The target is thioredoxin-dependent peroxiredoxin from Thermoprotei.

Target sequence: MPPNIGEQAPDFEAESTLGKIRLSDYKGKFVVLYFYPKSFTPGCTREIQRFSELYEEFKKLNAEVIGVSADSITTQKRFAEKYNAKFPVVADKEKKIIETYGVLNEKGTSAQRVTFIIDPEGKIIQILKNLKKAEEHADKALEIIKNKKS

Starting minibinder sequence: GRDLRRLRRLVRRLVRAFRHAPEDERASIMAELLSDMSEIAQAMLREGNEGVRPVLRVVQAIQNMFENTGLSDIARIRRLIRRLQRLVRQQ

Folding the sequences together gives this model.
């Protein structure tokens, strides 16, 4: 069952571009957990670029960004390096996290573009999906967190 | 020029990946190559090389298929790759 607004975000431990991470270690911060279909494709590239451009603003708001797709760790390292993503980009090649969050596509091959905004207590407070432009996930996530902290 | 030679090299690598890459790596290798091609072609357009526009359009068509469906429509991807090969030779 996919997690809903108001529920605790399912915990996980995974390899990322910054080493092994555990979601629950980020309690005390907002977390923007964004899923995307495939590294190096056009929408996913604009999305990681926009998150990277906004990353200092997220940090000022005590927020972390975590990207997730079914790409290998070697692909994720190249993708993050090319687009200067200083936040963790997770390699969920077995799609375990993608399945837990209920964002696997119909073919079972990759993640849908969905973003979970998680508060400092680990609770999902917003789910973003079906946006017209991929990069809007970053702008909308920042806007939501700003509004929660004002 | 230099950018055209880079595009031709990337197209050759794309064809090799499409035909010979391991199935579990093929889409990722191709996606990265297509990303590089797109960047080069866009830079050429900014410099006034309008002749590359058909190349960019085909690259972007393949890229959008990868983002939406991966390699599920092999026949269409093959046709687009063949068109890409012809277009790059014409430059």
């Amino acid at each position: 069952m996919p997690p809903n607004i108001g529920e605790q975000a399912p915990d996980f431990e995974a390899e990322s571009t910054l080493g092994k991470i555990r979601l629950s270690d980020y309690k005390g911060k907002f977390v923007v957990l964004y899923f995307y279909p495939k590294s190096f494709t056009p929408g996913c590239t604009r999305e990681i670029q926009r998150f990277s451009e906004l990353y200092e603003e997220f940090k000022k708001l005590n927020a972390e960004v975590i990207g997730v797709s079914a790409d290998s760790i070697t692909t994720q390292k190249r993708f993050a390096e090319k687009y200067n993503a200083k936040f963790p980009v997770v390699a969920d090649k077995e799609k375990k996290i993608i399945e837990t969050y209920g964002v696997l596509n119909e073919k079972g091959t990759s993640a849908q573009r969905v973003t979970f905004i998680i508060d400092p207590e680990g609770k999902i407070i917003q789910i973003l999906k079906n946006l017209k432009k991929a990069e809007e996930h970053a702008d909308k996530a920042l806007e939501i967190i700003k509004n929660k902290k004002s | 020029g230099r950018d055209l030679r880079r595009l031709r090299r990337l197209v050759r690598r794309l064809v090799r990946a499409f035909r010979h890459a391991p199935e579990d790596e093929r889409a990722s290798i191709m996606a990265e190559l297509l990303s590089d091609m797109s960047e080069i072609a866009q830079a050429m357009l900014r410099e006034g090389n309008e002749g590359v526009r058909p190349v960019l359009r085909v690259v972007q068509a393949i890229q959008n298929m990868f983002e939406n469906t991966g390699l599920s429509d092999i026949a269409r991807i093959r046709r687009l790759i063949r068109r890409l090969q012809r277009l790059v030779r014409q430059q």

All structures and binding outcomes described here are predictions, with no experimental measurements behind them.

Q: Binder Ser35, on helix 2, rests against target Phe40, while Ile74, on helix 4, has no stable contact with the target. What do Ser35His and Ile74Val do together?

A: They are predicted to impair binding, so the starting design remains the parent sequence. His35 keeps the Phe40 contact and adds a hydrogen bond to target Tyr83, and Val74 stays off the interface. These contacts do not explain the decline.

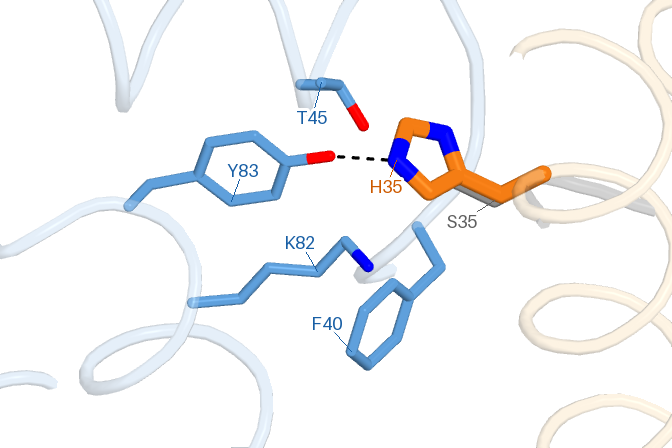
Ser35His, with the old side chain in gray, the new one in orange, and target Phe40, Thr45, Lys82 and Tyr83 in blue. These views use one predicted model apiece and draw its polar contacts as dashes; a bond that most other predictions lack is treated as absent in the text.

Q: Neither Leu84 nor Gln90, both on binder helix 4, engages the target consistently. What follows from Leu84Val and Gln90Arg?

A: Predicted affinity increases, and both substitutions enter the parent sequence. The new residues form no lasting target contacts either, so any benefit is presumably indirect, perhaps through the binder's own fold.

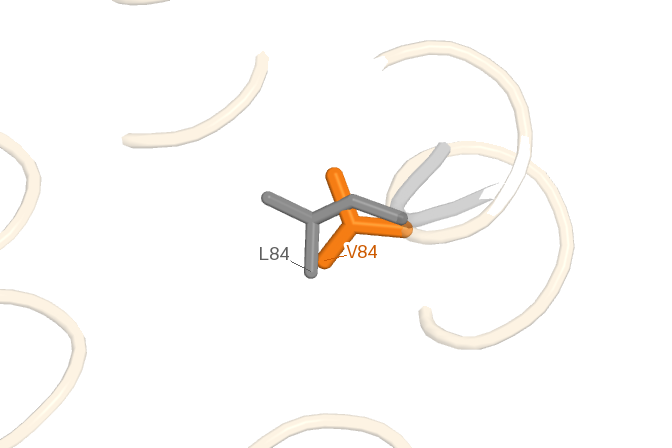
Leu84Val on the binder, with no target residue near enough to draw.

Q: On binder helix 2, Ser28 hydrogen-bonds to target Lys38, and Ala31 grazes target Ser39, Phe40 and Thr41. How does a variant with Ser28Glu and Ala31Tyr fare?

A: It scores far below the parent sequence and is dropped. The model cannot place it on the target with confidence. Larger side chains may crowd a closely fitting stretch of helix, though either substitution could be responsible.

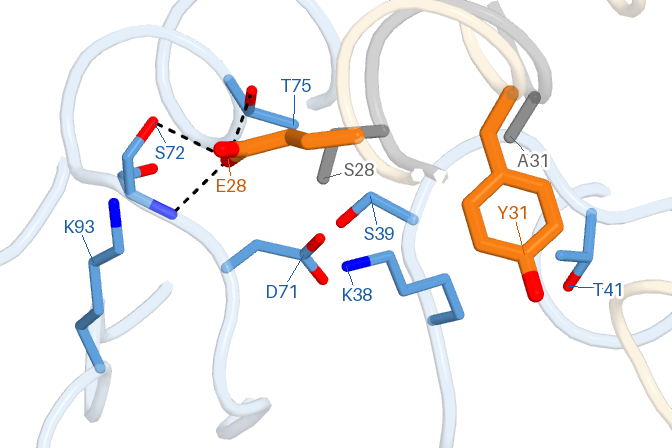
Ser28Glu and Ala31Tyr among target residues including Lys38, Ser39, Thr41 and Asp71.

Q: Binder Glu32, on helix 2, lies against target Phe40 and Arg78 and forms a salt bridge with the arginine. Its neighbor Ser35 also meets Phe40. What about Glu32His with Ser35Val?

A: The pair is computed to be strongly unfavorable and is not kept. Both new residues still touch Phe40, but the Arg78 interaction disappears. Binder Asp36 also loses its salt bridge to target Lys82, and binder Glu67 its hydrogen bond to target Thr41. A mostly neutral histidine is probably a poor replacement for a carboxylate beside arginine.

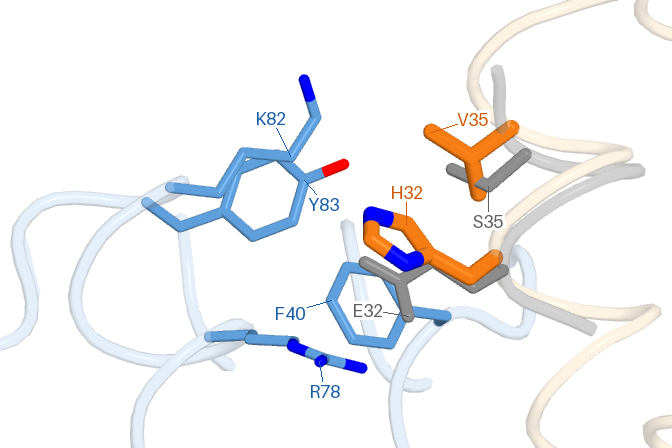
Glu32His and Ser35Val with target Phe40, Arg78, Lys82 and Tyr83.

Q: On binder helix 3, Asn64 brushes target Pro42. Binder Glu67 nestles against target Thr41, Pro42 and Gly43, hydrogen-bonds to Thr41 and the backbone of Gly43 and Cys44, and forms a salt bridge with Arg113. What happens with Asn64Trp and Glu67Thr?

A: Predicted affinity decreases sharply, and the parent sequence stands. Trp64 finds no stable partner, and Thr67 only skims Thr41 and Pro42. Backbone NH groups and a nearby arginine make a natural site for a negative charge, and threonine likely lacks both the reach and the charge to use it.

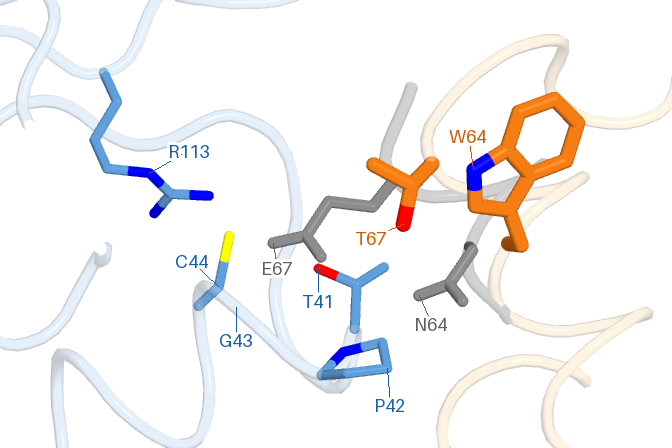
Glu67Thr and Asn64Trp beside target Thr41, Pro42, Gly43, Cys44 and Arg113.

Q: Binder Glu67 links that target loop to Arg113, and Ser72, in a binder loop, lightly touches target Lys107. How do Glu67Met and Ser72Trp compare?

A: This variant is much less likely to bind, by the model, and is set aside. Neither new residue holds a target contact. Methionine is about as long as glutamate, which suggests that length without the carboxylate is not enough.

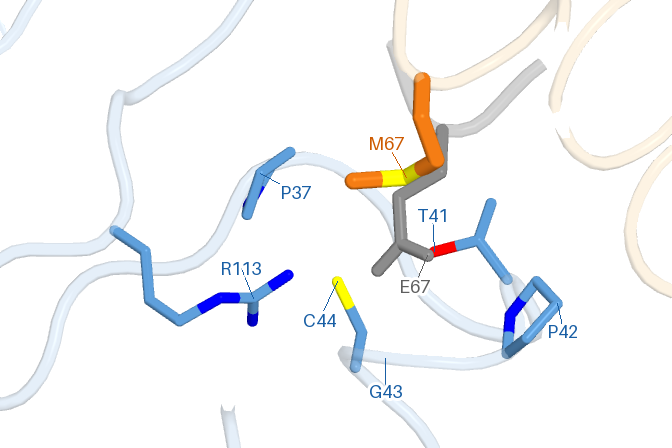
Glu67Met with target Pro37, the Thr41 to Cys44 segment and Arg113.

Q: Binder Ala31 sits just within reach of target Ser39, Phe40 and Thr41, and Thr69, on binder helix 3, grazes target Lys107. What is the effect of Ala31Gln and Thr69Gln?

A: They are predicted to impair binding severely, and neither is retained. Gln31 makes only glancing contacts, and Gln69 no steady ones. Binder Ser28 switches its hydrogen bond from target Lys38 to Thr75, while binder Glu39 and Glu67 lose their bonds to target Lys82 and Thr41, respectively. Extra bulk at position 31 may nudge the helix out of place.

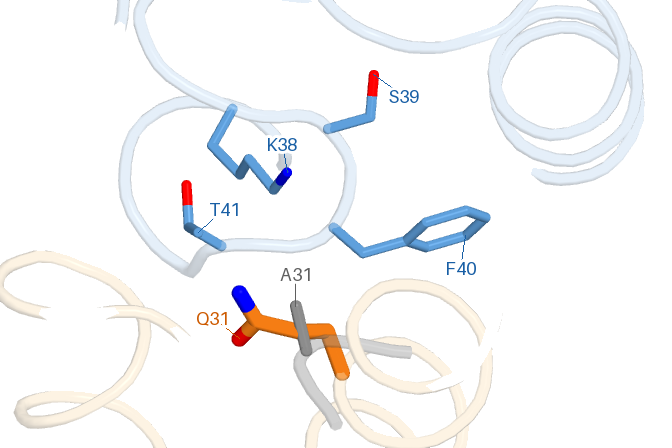
Ala31Gln facing target Lys38, Ser39, Phe40 and Thr41.

Q: Binder Ser28 bonds to target Lys38, and binder Glu67 to the target's Thr41 to Cys44 segment and Arg113. Where do Ser28Gln and Glu67Val leave the design?

A: It scores far below the parent sequence, which is unchanged. No reliable bound arrangement emerges. Valine's side chain can form neither hydrogen bonds nor a salt bridge, a plausible cause, although the longer residue at position 28 may contribute.

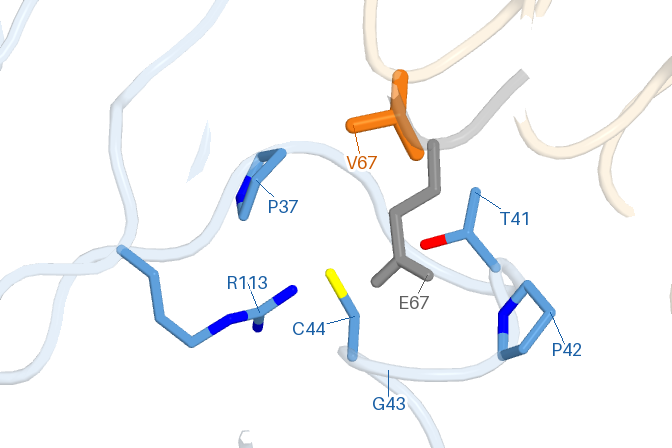
Glu67Val near target Pro37, Thr41 to Cys44, and Arg113.

Q: Gln63, on binder helix 3, leans on target Pro42. What if Gln63Val is combined with Ser28Lys, which replaces the hydrogen-bond partner of target Lys38?

A: The combination is computed to be highly unfavorable and is discarded. How it would sit on the target is uncertain. A lysine facing Lys38 could be repelled, and valine could disturb the Pro42 contact, but this variant cannot separate those effects.

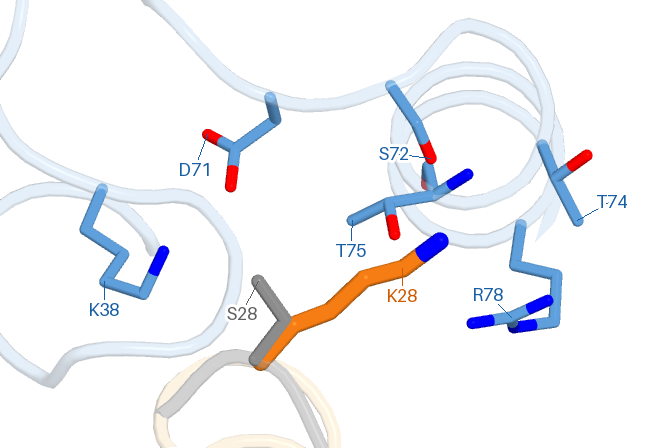
Ser28Lys, laid onto the parent sequence's pose, with target residues including Lys38, Asp71, Thr75 and Arg78.

Q: Binder Asp24, in a loop, and Ile40 and Ala41, on helix 2, have no persistent target contacts. What comes of Asp24Ser, Ile40Thr and Ala41Leu?

A: This variant is more likely to bind, by the model, and becomes the parent sequence. None of the new residues engages the target steadily, but binder Glu67 now also fits against target Cys44. A small adjustment within the helical bundle is possible, with no single substitution identifiable as the cause.

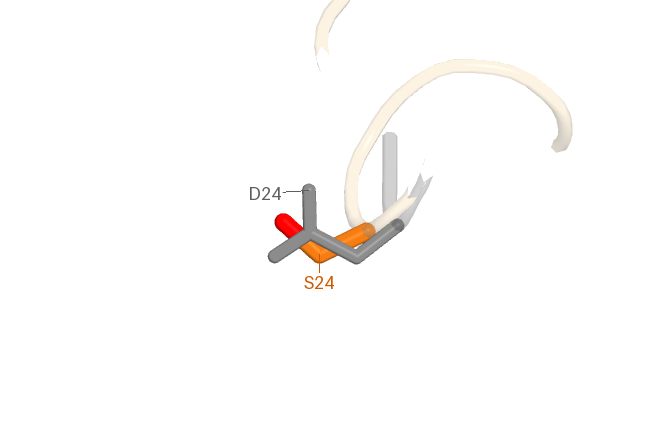
Asp24Ser on the binder, with no target residue within drawing distance.

Q: Binder Gln63 meets target Pro42, binder Glu67 holds target Thr41 to Cys44 and Arg113, and binder Ser72 brushes target Lys107. What does the model make of Gln63Ile, Glu67Ile and Ser72Tyr?

A: Predicted affinity decreases greatly, so the substitutions are left behind. The binder settles into no dependable position. Losing the carboxylate is a likely contributor, in line with the earlier variants at position 67.

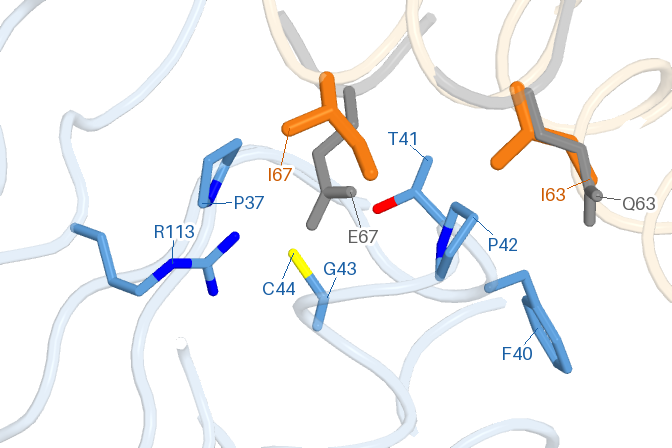
Glu67Ile and Gln63Ile, overlaid on the parent sequence's pose, with target Pro37, Phe40 to Cys44, and Arg113.

Q: Binder Ser35 lies on target Phe40, and binder Thr69 skims target Lys107. How does Ser35His do alongside Thr69Ile?

A: It scores about level with the parent sequence, which stays in place. His35 contacts target Phe40 and Lys82 and hydrogen-bonds to Tyr83, Ile69 has no stable contact, and binder Ala31 settles against target Lys38. However, binder Asp36 loses its salt bridge to Lys82, and binder Glu39 its hydrogen bond to Tyr83. The gains and losses may cancel.

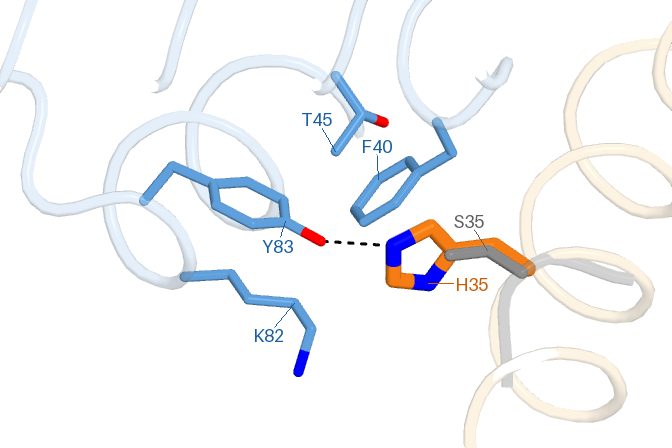
Ser35His next to target Phe40, Thr45, Lys82 and Tyr83.

Q: Binder Ser24 has no regular target partner, and Phe66, on binder helix 3, only just reaches target Thr41. What do Ser24Asp and Phe66Leu bring?

A: They are predicted to improve binding, and both are carried forward, returning position 24 to its starting residue. Asp24 grazes target Lys93, and Leu66 remains in light contact with Thr41. Binder Ala27 gains packing against target Lys38, while binder Glu39 loses its hydrogen bond to target Tyr83. Attraction between Asp24 and Lys93 might help, but such faint contacts offer no firm explanation.

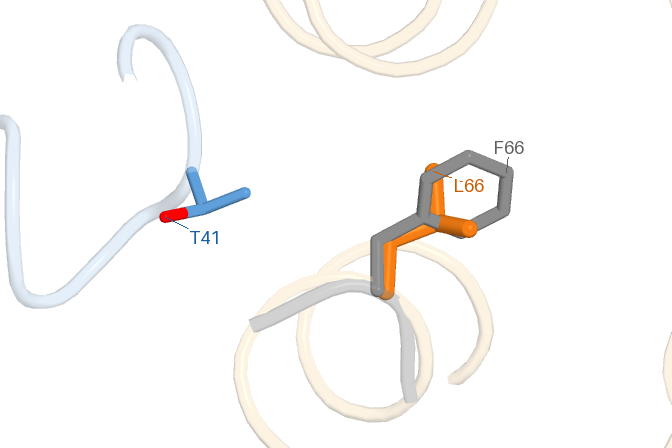
Phe66Leu beside target Thr41.

Q: Binder Ser28 hydrogen-bonds to target Lys38, whereas Met65, on binder helix 3, makes no sustained contact. What is expected of Ser28Asp with Met65Gln?

A: The pair is computed to be unfavorable and is not adopted. Asp28 forms salt bridges with target Lys38 and Lys93 but also comes close to target Asp71, and Gln65 stays off the interface. Repulsion between the aspartates may outweigh the new bridges, or losing the methionine may affect the binder's fold.

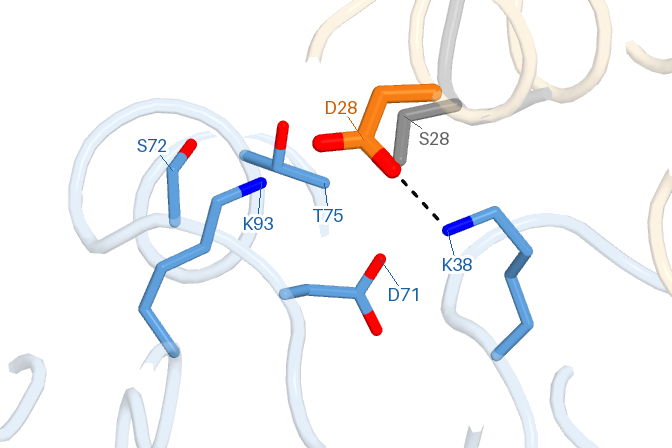
Ser28Asp among target Lys38, Asp71, Ser72, Thr75 and Lys93.

Q: Binder Ser35 and Gln63 rest on target Phe40 and Pro42, respectively, and binder Glu67 bonds to target Thr41, Gly43, Cys44 and Arg113. What results from Ser35Leu, Gln63Thr and Glu67Asn?

A: By the model, the variant is far less likely to bind, and the parent sequence is retained. The binder shifts on the target. Leu35 touches Phe40 and Pro42, Thr63 disengages, and Asn67 merely brushes Thr41 and Pro42. Binder Glu25 picks up hydrogen bonds to target Ser72 and Thr75, but binder Ala27 and Ser28 leave target Lys38, and binder Glu32 no longer lies against target Arg78. A short, neutral amide at position 67 probably cannot hold the original arrangement.

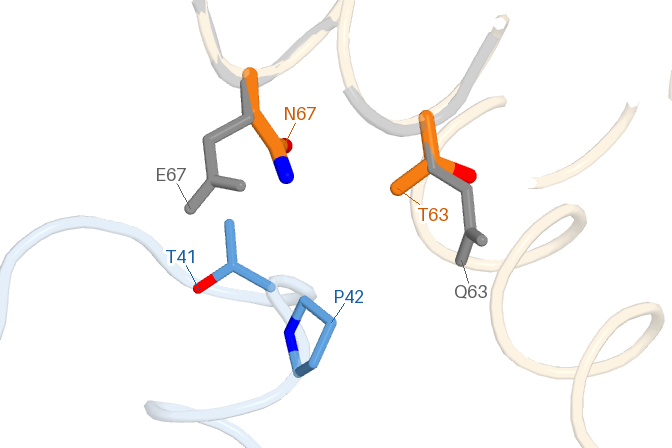
Glu67Asn and Gln63Thr with target Thr41 and Pro42, the parent binder laid onto the variant's pose.

Q: Binder Ala27, on helix 2, sits against target Lys38, binder Ala31 grazes target Lys38 through Thr41, and binder Glu67 bonds to target Thr41, Gly43, Cys44 and Arg113. How do Ala27Glu, Ala31Met and Glu67Tyr perform?

A: They are predicted to impair binding greatly and go no further. In an altered pose, Glu27 forms a salt bridge with Lys38, Met31 presses on Phe40 and Thr41, and Tyr67 meets target Pro37 and Thr41. Binder Ser28 moves from Lys38 to target Thr75 and Arg78, and binder Glu32 and Ser35 lose their packing against Arg78 and Phe40, respectively. The new contacts apparently cannot replace the old fit and Glu67's polar network.

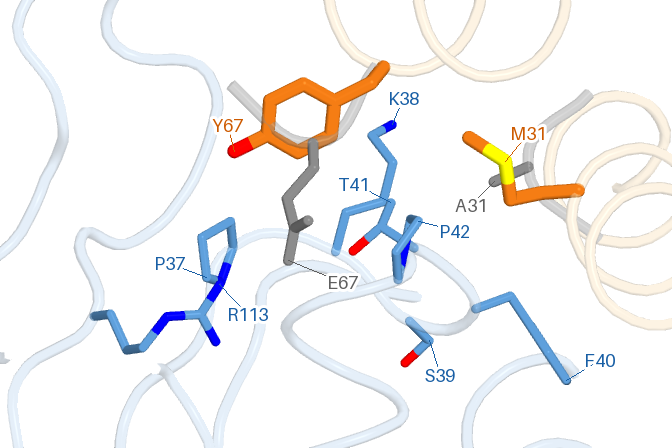
Glu67Tyr and Ala31Met with target Pro37 through Pro42 and Arg113.

Q: Glu39, on binder helix 2, forms a salt bridge with target Lys82, and binder Gln63 contacts target Pro42. What happens with Glu39Asn and Gln63Phe?

A: Predicted affinity decreases, leaving the parent sequence as it is. Asn39 loses the bridge, while Phe63 covers target Thr41 and Pro42. Binder Glu67 and Asn68 gain backbone hydrogen bonds to target Ser110 and Thr109, but Glu67 lets go of the target's Gly43 and Cys44 backbone. The aromatic ring may displace that glutamate, and the missing salt bridge may add to the cost.

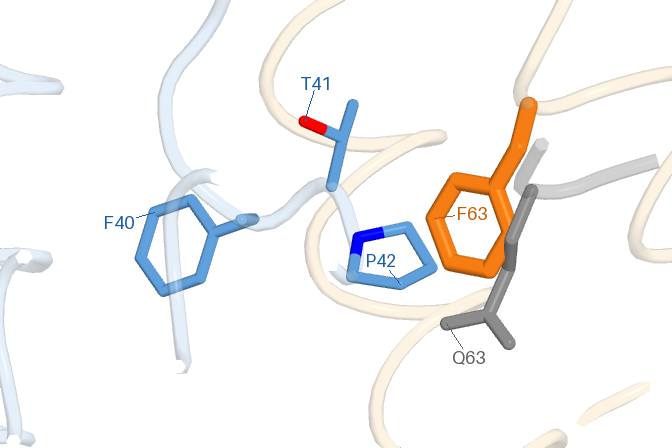
Gln63Phe with target Phe40, Thr41 and Pro42.

Q: On binder helix 2, Ser35 touches target Phe40, and Ser38 has no consistent contact. What about Ser35His with Ser38Ala?

A: Predicted affinity is essentially unchanged, and the parent sequence is kept. His35 retains the Phe40 contact and hydrogen-bonds to target Tyr83, while Ala38 remains unengaged. Binder Ala31 gains packing against target Lys38, but binder Asp36 loses its bridge to target Lys82. This looks like an exchange of interactions with no net benefit.

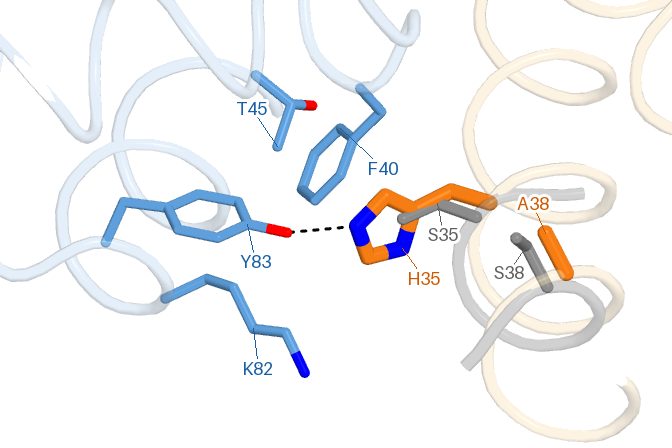
Ser35His and Ser38Ala with target Phe40, Thr45, Lys82 and Tyr83.

The best design overall differs from the start by Ile40Thr, Ala41Leu, Phe66Leu, Leu84Val and Gln90Arg. It scores far above the starting design, and its interface is predicted with confidence.

Final sequence: GRDLRRLRRLVRRLVRAFRHAPEDERASIMAELLSDMSETLQAMLREGNEGVRPVLRVVQAIQNMLENTGLSDIARIRRLIRRVQRLVRRQ

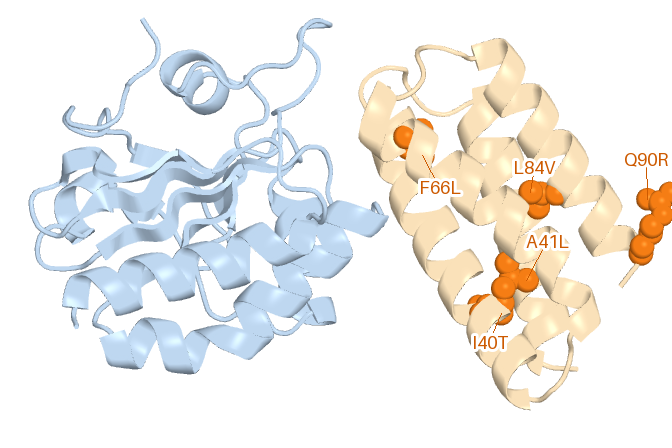
The whole final complex, with the target in pale blue, the binder in pale orange, and side chains that differ from the start as orange spheres.

Above all, the predictions favor glutamate at binder position 67, where its carboxylate can reach target Thr41, the backbone of Gly43 and Cys44, and Arg113. Every variant replacing it scores far lower, though each also carries other substitutions. Along helix 2, they favor acidic side chains opposite the target's basic ones: Glu32 for Arg78, and Asp36 and Glu39 for Lys82. Small residues at binder positions 27, 28 and 31 appear to suit the target's Lys38 to Thr41 loop. At position 35, serine fits against target Phe40, and histidine shows no predicted advantage. Binder Gln63 and Ser72 complete the interface against target Pro42 and Lys107.

The computed gains come from grouped substitutions at or beyond the edge of the interface, which leave these residues intact. What the predictions suggest avoiding is bulk or charge at position 28, larger side chains at 31, hydrophobic replacements at 63, and loss of the negative charge at 32, 39 or, especially, 67.